Engineer: A tyrosine sits among the lysines and arginines of this mostly helical site on a Streptococcus transposase, of which we may have just one domain. The binder is a nanobody.

The target sequence is: MNSPITSIPGIGSRLGAIILAEIKTIHNFKNPNQLQAFAGLDPAIYQSGQMDNTGHMVKRGSSYLRYALIQAAKLISMYSPHFKAYLRLKISQGKHYNVAVTLVAKKLIRIIYHLLKNNQTFDEAKLR

The starting nanobody is: QVQLVESGGGLVQAGDSLRLSCAASGLTFSIFSMGWFRQAPGREREFVASIDFLGFSNYGTDSVKGRFAISRDNAKNTMYLQMNSLKPEDTAVYYCAADSDELGGGRADYWGQGTQVTVSS

Structure prediction before any mutation:
């Protein structure tokens, strides 16, 4: 796997392959907000262009991408001091673990956008 | 004890530039979204600009986007708003805001006290 996102603690070849397959190309996304919404991590907005006129339920975002991000969020919270502290902060504020992990996933997808867009590897020191 | 302290406001002429600063303490600055809101007398507080923890910027209107530039320096725990080509309608109290998640909706975890910007014609 030759992708900058596998430099992220908790994203190895398996999760990286799922994430890249669902994104396809970062150029599908104008900004990180769009990628975050596509991953189902912005519940206020589902893709407005996904309504269809046949009466069929259309797919909304990518459940595979969301699943991969939740798994990666759990792992980065164990390996990254900054995300461990962030998760602890959200739990101390009264968030349930699953909610706090989802909030980590929201930050993680924005990191993924940045790394893919700029072809950069992850640098923990920039999060200190 | 989180503190956000704005500076750089003042009285200027139309067409002038100002740079606002917001110094933050008591938080892990590098993982917070930072932003600016403004409130003119008799008006609702409005979103001006935000910058996420990775440096991605959002702006409230196209007029602001073309004239204002938000930035951050994580080493100094400071966010900036460069305001160019100022107009009398930019006159307002400018507030620094910080949120551990996202900005843009009018809520934030922390607010500064505000700094006055007055643009005379």
């Amino acid at each position: 796997m030759n992708s900058p996102i596998t430099s992220i603690p908790g994203i190895g070849s398996r999760l990286g392959a799922i994430i890249l397959a669902e994104i396809k190309t970062i150029h599908n996304f104008k900004n990180p907000n769009q990628l975050q919404a596509f991953a189902g991590l912005d519940p206020a907005i589902y893709q407005s262009g996904q309504m269809d006129n046949t009466g069929h339920m259309v797919k909304r975002g990518s459940s595979y991408l969301r699943y991969a991000l939740i798994q990666a969020a759990k792992l980065i919270s164990m390996y990254s001091p900054h995300f461990k502290a962030y998760l602890r902060l959200k739990i101390s504020q009264g968030k349930h673990y699953n909610v706090a992990v989802t909030l980590v996933a929201k930050k993680l997808i924005r990191i993924i956008y940045h790394l893919l867009k700029n072809n950069q590897t992850f640098d923990e020191a920039k999060l200190r | 004890q989180v503190q956000l302290v704005e500076s750089g406001g003042g009285l200027v002429q139309a067409g002038d530039s100002l740079r606002l600063s917001c110094a933050a303490s008591g938080l892990t600055f590098s993982i917070f979204s930072m932003g600016w809101f403004r409130q003119a007398p008799g008006r609702e507080r409005e979103f001006v600009a935000s910058i996420d923890f990775l440096g991605f910027s959002n702006y409230g209107t196209d007029s602001v986007k073309g004239r204002f530039a938000i930035s951050r320096d994580n080493a100094k725990n400071t966010m900036y708003l460069q305001m160019n080509s100022l107009k009398p309608e930019d006159t307002a109290v400018y507030y620094c805001a910080a949120d551990s998640d996202e900005l843009g909706g009018g809520r934030a975890d922390y607010w500064g006290q505000g700094t006055q910007v007055t643009v005379s014609s």

How do they meet?

Analyst: With each chain numbered sequentially, not by an antibody scheme, that tyrosine is the target's Y86, and the binder's I31 rests against it. The binder's F53 and L54 cover the target's I111 and its neighbours, S100 hydrogen-bonds to the target's K90, and E102 forms a salt bridge with the target's R110. All structures and changes in binding here are predictions, not measurements. Each variant is compared with the template, the best design so far.

Engineer: What does F53L do in the binder's CDR2?

Analyst: The modelled interaction gets weaker. The F53 ring lies against the target's K107, I111 and L127, whereas the leucine variant has no reliable pose. Leucine is still hydrophobic, but it may cover too little of that patch.

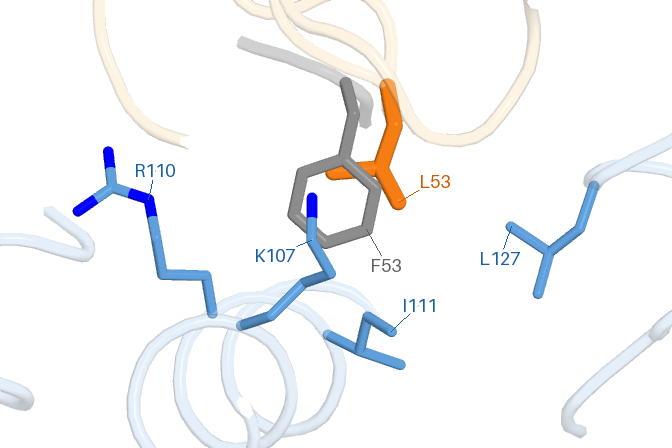
F53L is shown with the old side chain in gray, the new one in orange, and target residues K107, R110, I111 and L127 in blue. Each close-up shows one of several predicted models, with close polar atoms joined by dashes; the discussion ignores those that don't recur across predictions.

Engineer: And F53V?

Analyst: This also weakens the modelled interaction. Valine is shorter still, and the variant cannot be placed with confidence. It probably lacks the reach to span the target's K107, I111 and L127.

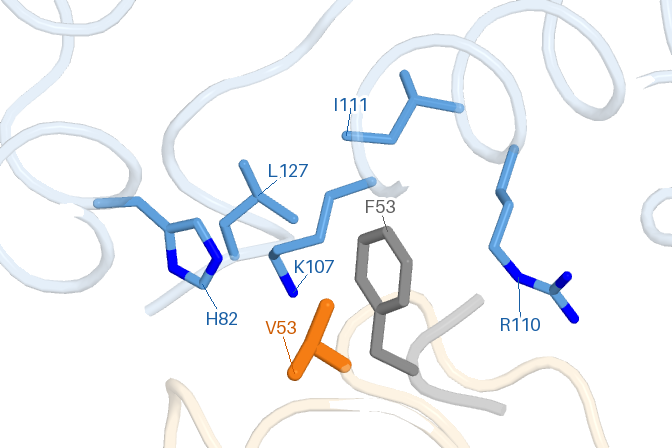
F53V is shown with the target's H82, K107, R110, I111 and L127.

Engineer: What about D52N, next door?

Analyst: The modelled interaction is weaker. The binder's D52 only grazes the target's R110, and with asparagine the pose becomes uncertain. The edit keeps the shape but removes the charge, so attraction to the arginine may matter even without close contact.

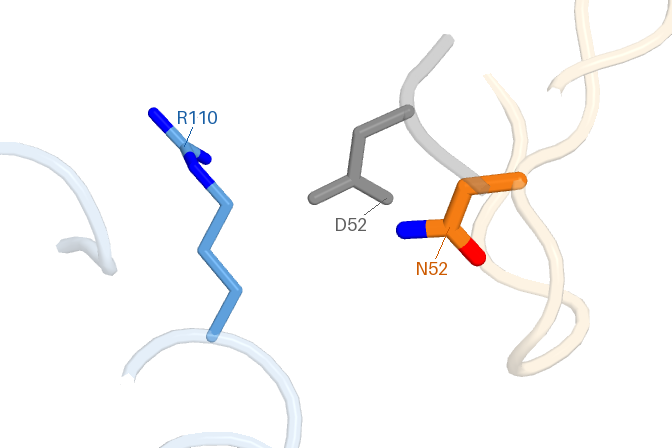
D52N appears beside the target's R110.

Engineer: How does D101S fare in CDR3?

Analyst: It gives a weaker modelled interaction. The binder's D101 just brushes the target's L103 and K107, and the serine variant has no dependable pose. Those light contacts explain little, though an acid plausibly suits such a positively charged surface.

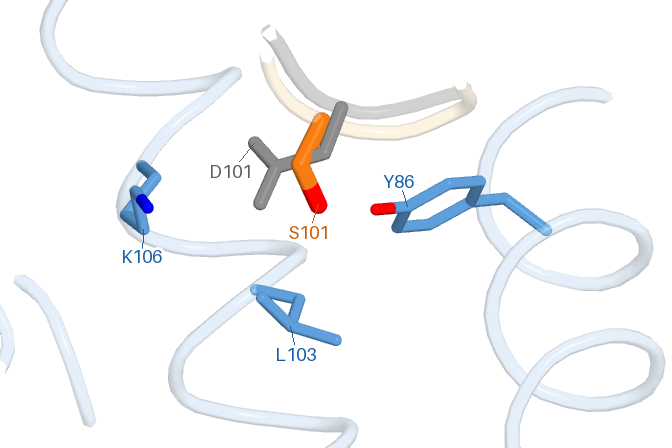
D101S is drawn with the target's Y86, L103 and K106.

Engineer: What happens with S30Q in CDR1?

Analyst: The modelled interaction stays about the same. S30 hydrogen-bonds to the backbone of the target's L127 and lies against R128. Glutamine instead touches and hydrogen-bonds to the target's H82, while the binder's F53 picks up the target's F83. The exchange looks roughly even, and the template keeps S30.

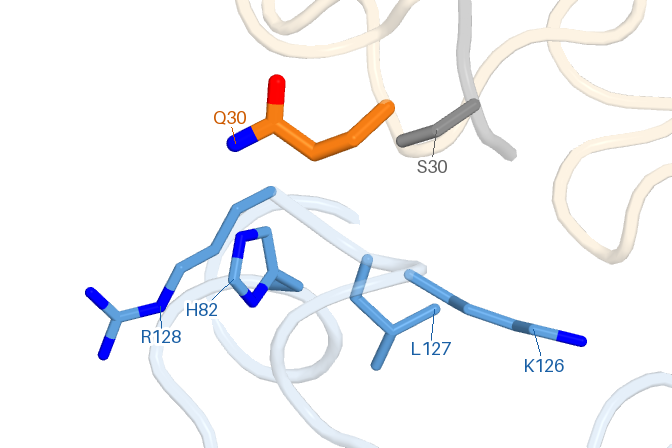
S30Q is shown near the target's H82, K126, L127 and R128.

Engineer: And F53I?

Analyst: The modelled interaction gets much weaker, with no trustworthy pose to replace the ring's contacts with the target's K107, I111 and L127. Leucine, valine and isoleucine all fall short, which suggests this patch prefers a broad, flat ring. The contacts don't say why isoleucine costs most.

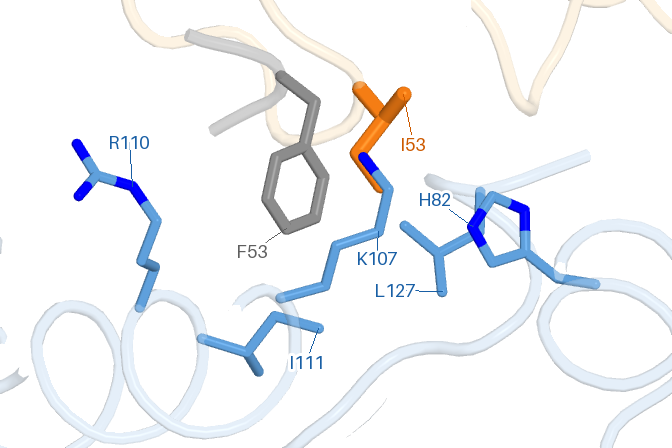
F53I sits among the target's H82, K107, R110, I111 and L127.

Engineer: What does D101M do?

Analyst: It makes the modelled interaction much weaker. Aspartate's faint contacts with the target's L103 and K107 give way to an uncertain pose. Methionine, like serine, removes the negative charge, and its extra bulk may add to the cost.

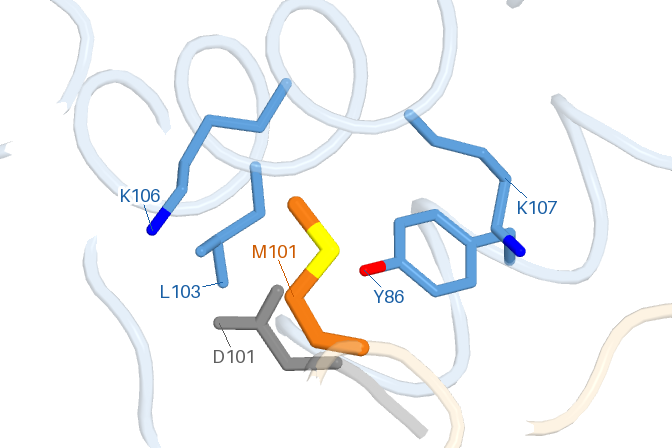
D101M is shown with the target's Y86, L103, K106 and K107.

Engineer: What about L54R in CDR2?

Analyst: The modelled interaction weakens. L54 nestles against the target's R110, I111 and H114, but the arginine variant has no settled placement. A positive charge likely suits neither the hydrophobic I111 nor the like-charged R110.

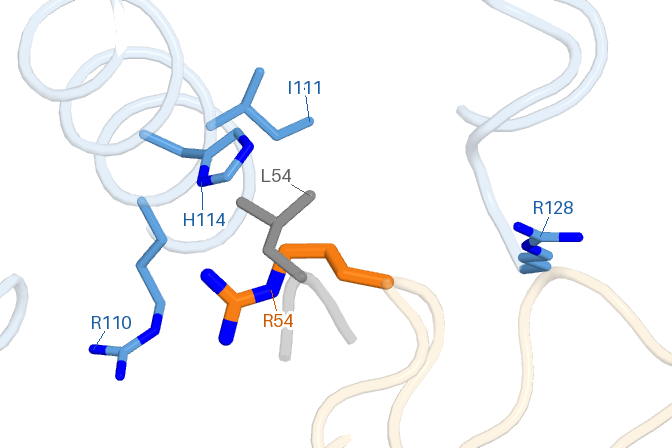
L54R is drawn against the target's R110, I111, H114 and R128.

Engineer: And D52P?

Analyst: Here the modelled interaction comes out weaker. The binder's light touch on the target's R110 is replaced by no dependable pose. Proline shares asparagine's lack of charge, and it could also constrain the CDR2 backbone. The template is still the starting design.

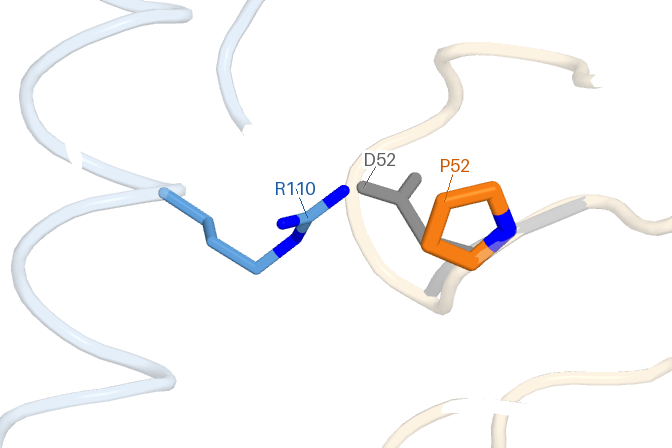
D52P is shown by the target's R110, with the variant laid onto the earlier design's pose.

Engineer: How does F56G turn out, further along CDR2?

Analyst: The modelled interaction gets stronger, and this variant becomes the template. Neither phenylalanine nor glycine holds a consistent contact with the target here, and the binder's S100 even loses its backbone hydrogen bond to the target's K107. The contacts don't explain the gain.

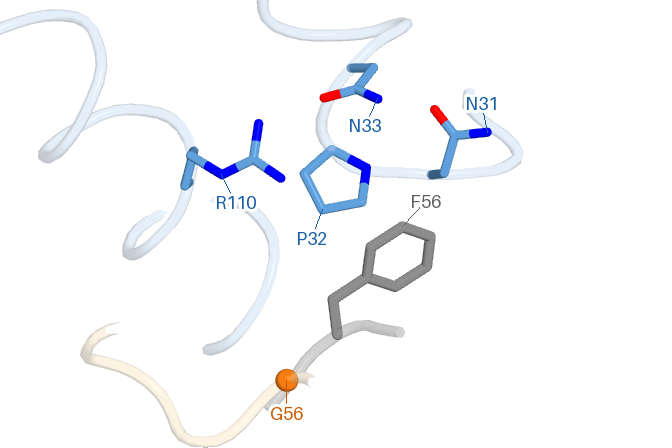
F56G is shown with the target's N31, P32, N33 and R110.

Engineer: With G56 in place, what does I31E do in CDR1?

Analyst: The modelled interaction becomes much weaker. In this template, I31 fits against the target's H82, A85, Y86 and L89, and its backbone hydrogen-bonds to K107. Glutamate leaves the pose unresolved. Burying a charge on that largely nonpolar helix face is probably costly, however positive the wider site is.

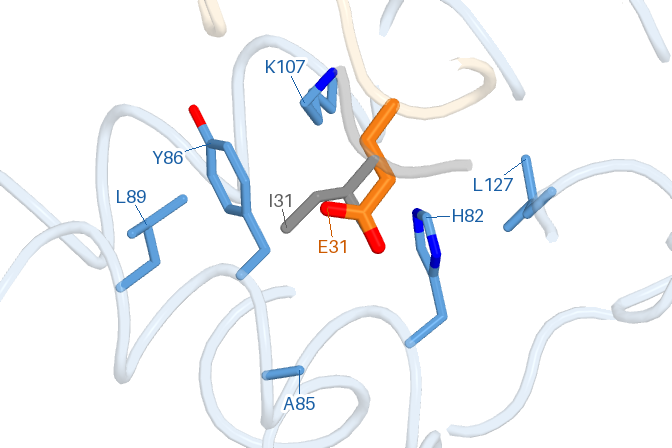
I31E appears with the target's H82, A85, Y86, L89, K107 and L127.

Engineer: And I31L?

Analyst: That strengthens the modelled interaction, so the template now carries I31L/F56G. Leucine touches the same target residues, H82, A85, Y86 and L89, although the backbone bond to K107 goes and the binder's F53 loses contact with H82. Leucine stays nonpolar but branches further from the backbone, which may fit this face better.

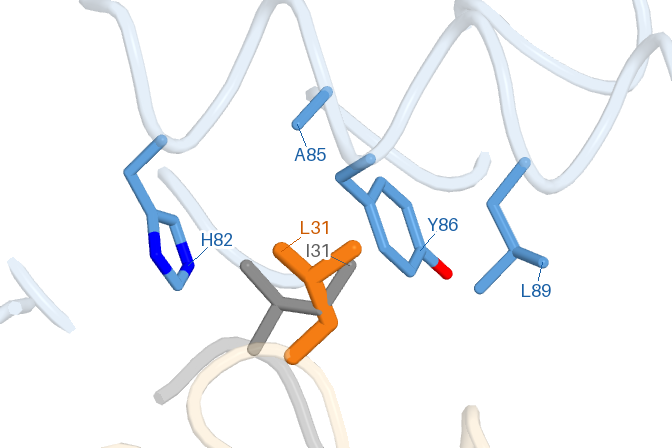
I31L is drawn against the target's H82, A85, Y86 and L89.

Engineer: What comes of S30R?

Analyst: A weaker modelled interaction. Serine lies against the target's R128, while arginine reaches H82 and L127 and hydrogen-bonds to the backbone of A125. Meanwhile the binder's F53 loses the target's L127, and framework residue N74 loses both its packing and its hydrogen bond with R128. The new contacts seem not to repay that loosened hold on the target's tail.

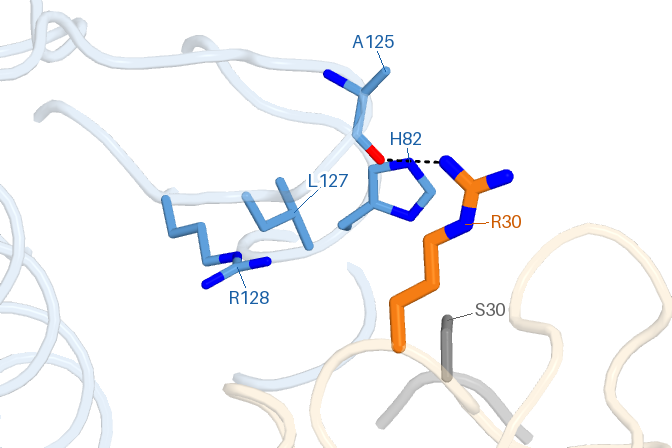
S30R is shown with the target's H82, A125, L127 and R128.

Engineer: How does D101S behave on this template?

Analyst: The modelled interaction is much weaker. Here D101 hydrogen-bonds to the target's Y86 and forms a salt bridge with K90, and serine keeps no lasting contact. The binder's S100 gains packing on Y86, but its S30, F53 and N74 each lose a contact with the target's L127 or R128. The larger penalty may reflect the acid now having direct partners.

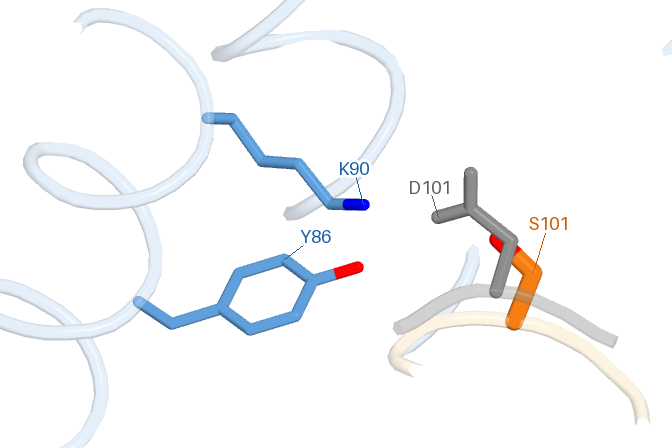
D101S appears beside the target's Y86 and K90.

Engineer: What about L54M?

Analyst: It leaves the modelled interaction essentially unchanged. Leucine here touches the target's I111, methionine touches both I111 and H114, and the binder's S100 gains a hydrogen bond to the target's Q93. Unlike arginine, another hydrophobic side chain seems acceptable, but the template retains L54.

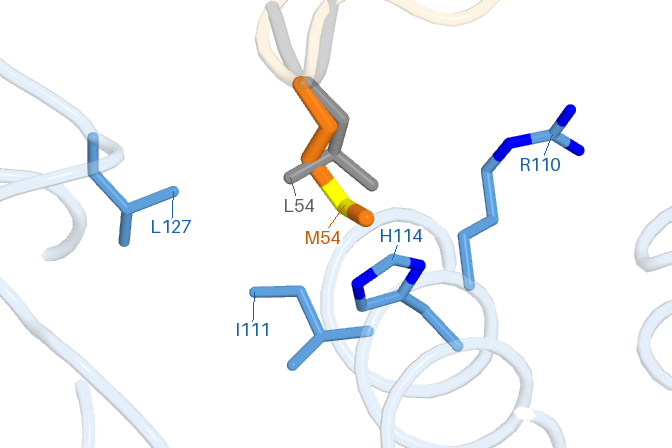
L54M is drawn with the target's R110, I111, H114 and L127.

Engineer: And G56F, which restores the original residue?

Analyst: The modelled interaction gets much stronger, and this becomes the template. Glycine has no stable contact, whereas the ring now settles on the target's N31 and P32. The binder's N58 gains a hydrogen bond to the target's N33, and D52 gains a salt bridge with R110. The binder's D101 trades the target's Y86 and K90 for a salt bridge with K106. Removing this ring helps when the binder has I31, yet restoring it helps with L31, so its value appears to depend on how the rest of the binder sits.

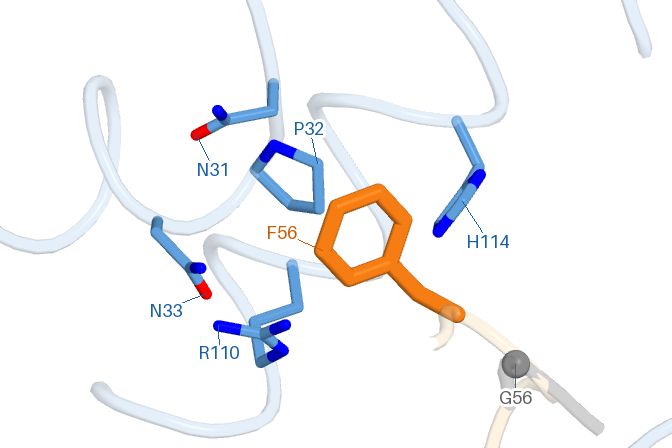
G56F is shown with the target's N31, P32, N33, R110 and H114.

Engineer: What does E102D do in CDR3?

Analyst: The modelled interaction holds about level. E102 hydrogen-bonds to the target's Q36 and forms a salt bridge with K106, while the shorter aspartate only skims K106. Keeping the charge nearby may be enough, though the contacts alone would suggest a loss. The template keeps E102.

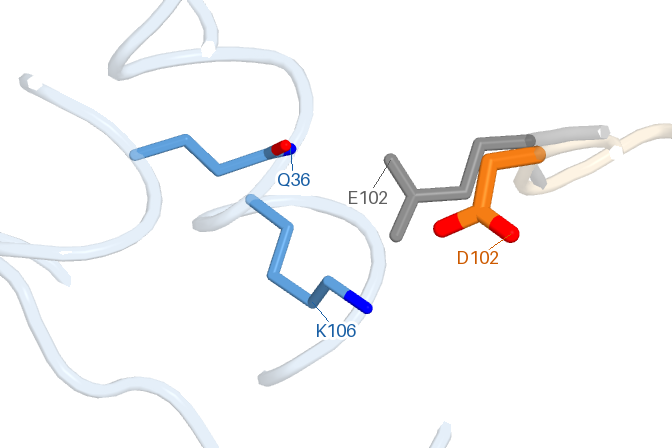
E102D appears with the target's Q36 and K106.

Engineer: Which design is best overall?

Analyst: The one with G56F applied, which differs from the start only by I31L because the two edits at position 56 cancel. Its modelled interaction is much stronger than the starting design's, and its interface is predicted with confidence.

Its sequence is: QVQLVESGGGLVQAGDSLRLSCAASGLTFSLFSMGWFRQAPGREREFVASIDFLGFSNYGTDSVKGRFAISRDNAKNTMYLQMNSLKPEDTAVYYCAADSDELGGGRADYWGQGTQVTVSS

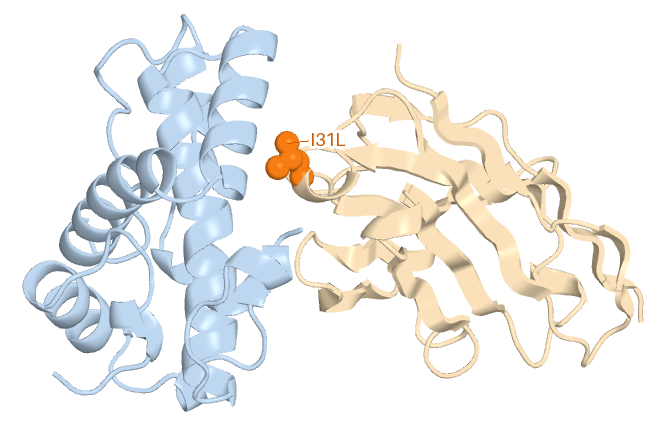
The whole final complex is shown with the target in pale blue, the binder in pale orange, and the side chain changed by I31L as orange spheres.

Engineer: So what does this target want from a binder?

Analyst: The predictions favor a hydrophobic centre flanked by acids. At binder position 31 they prefer leucine, against the target's H82, A85, Y86 and L89. They favor the phenylalanine ring at 53, over the target's K107, R110, I111 and L127, and leucine or methionine at 54, on I111. With L31 present, they also favor F56, on the target's N31 and P32.

Around that centre, they favor the binder's D52 facing the target's R110, and D101 near the target's lysines. Either acid serves at binder position 102, and serine or glutamine is tolerated at 30. They disfavor smaller aliphatic residues at 53, glutamate at 31, arginine at 30 or 54, and losing the negative charge at 52 or 101.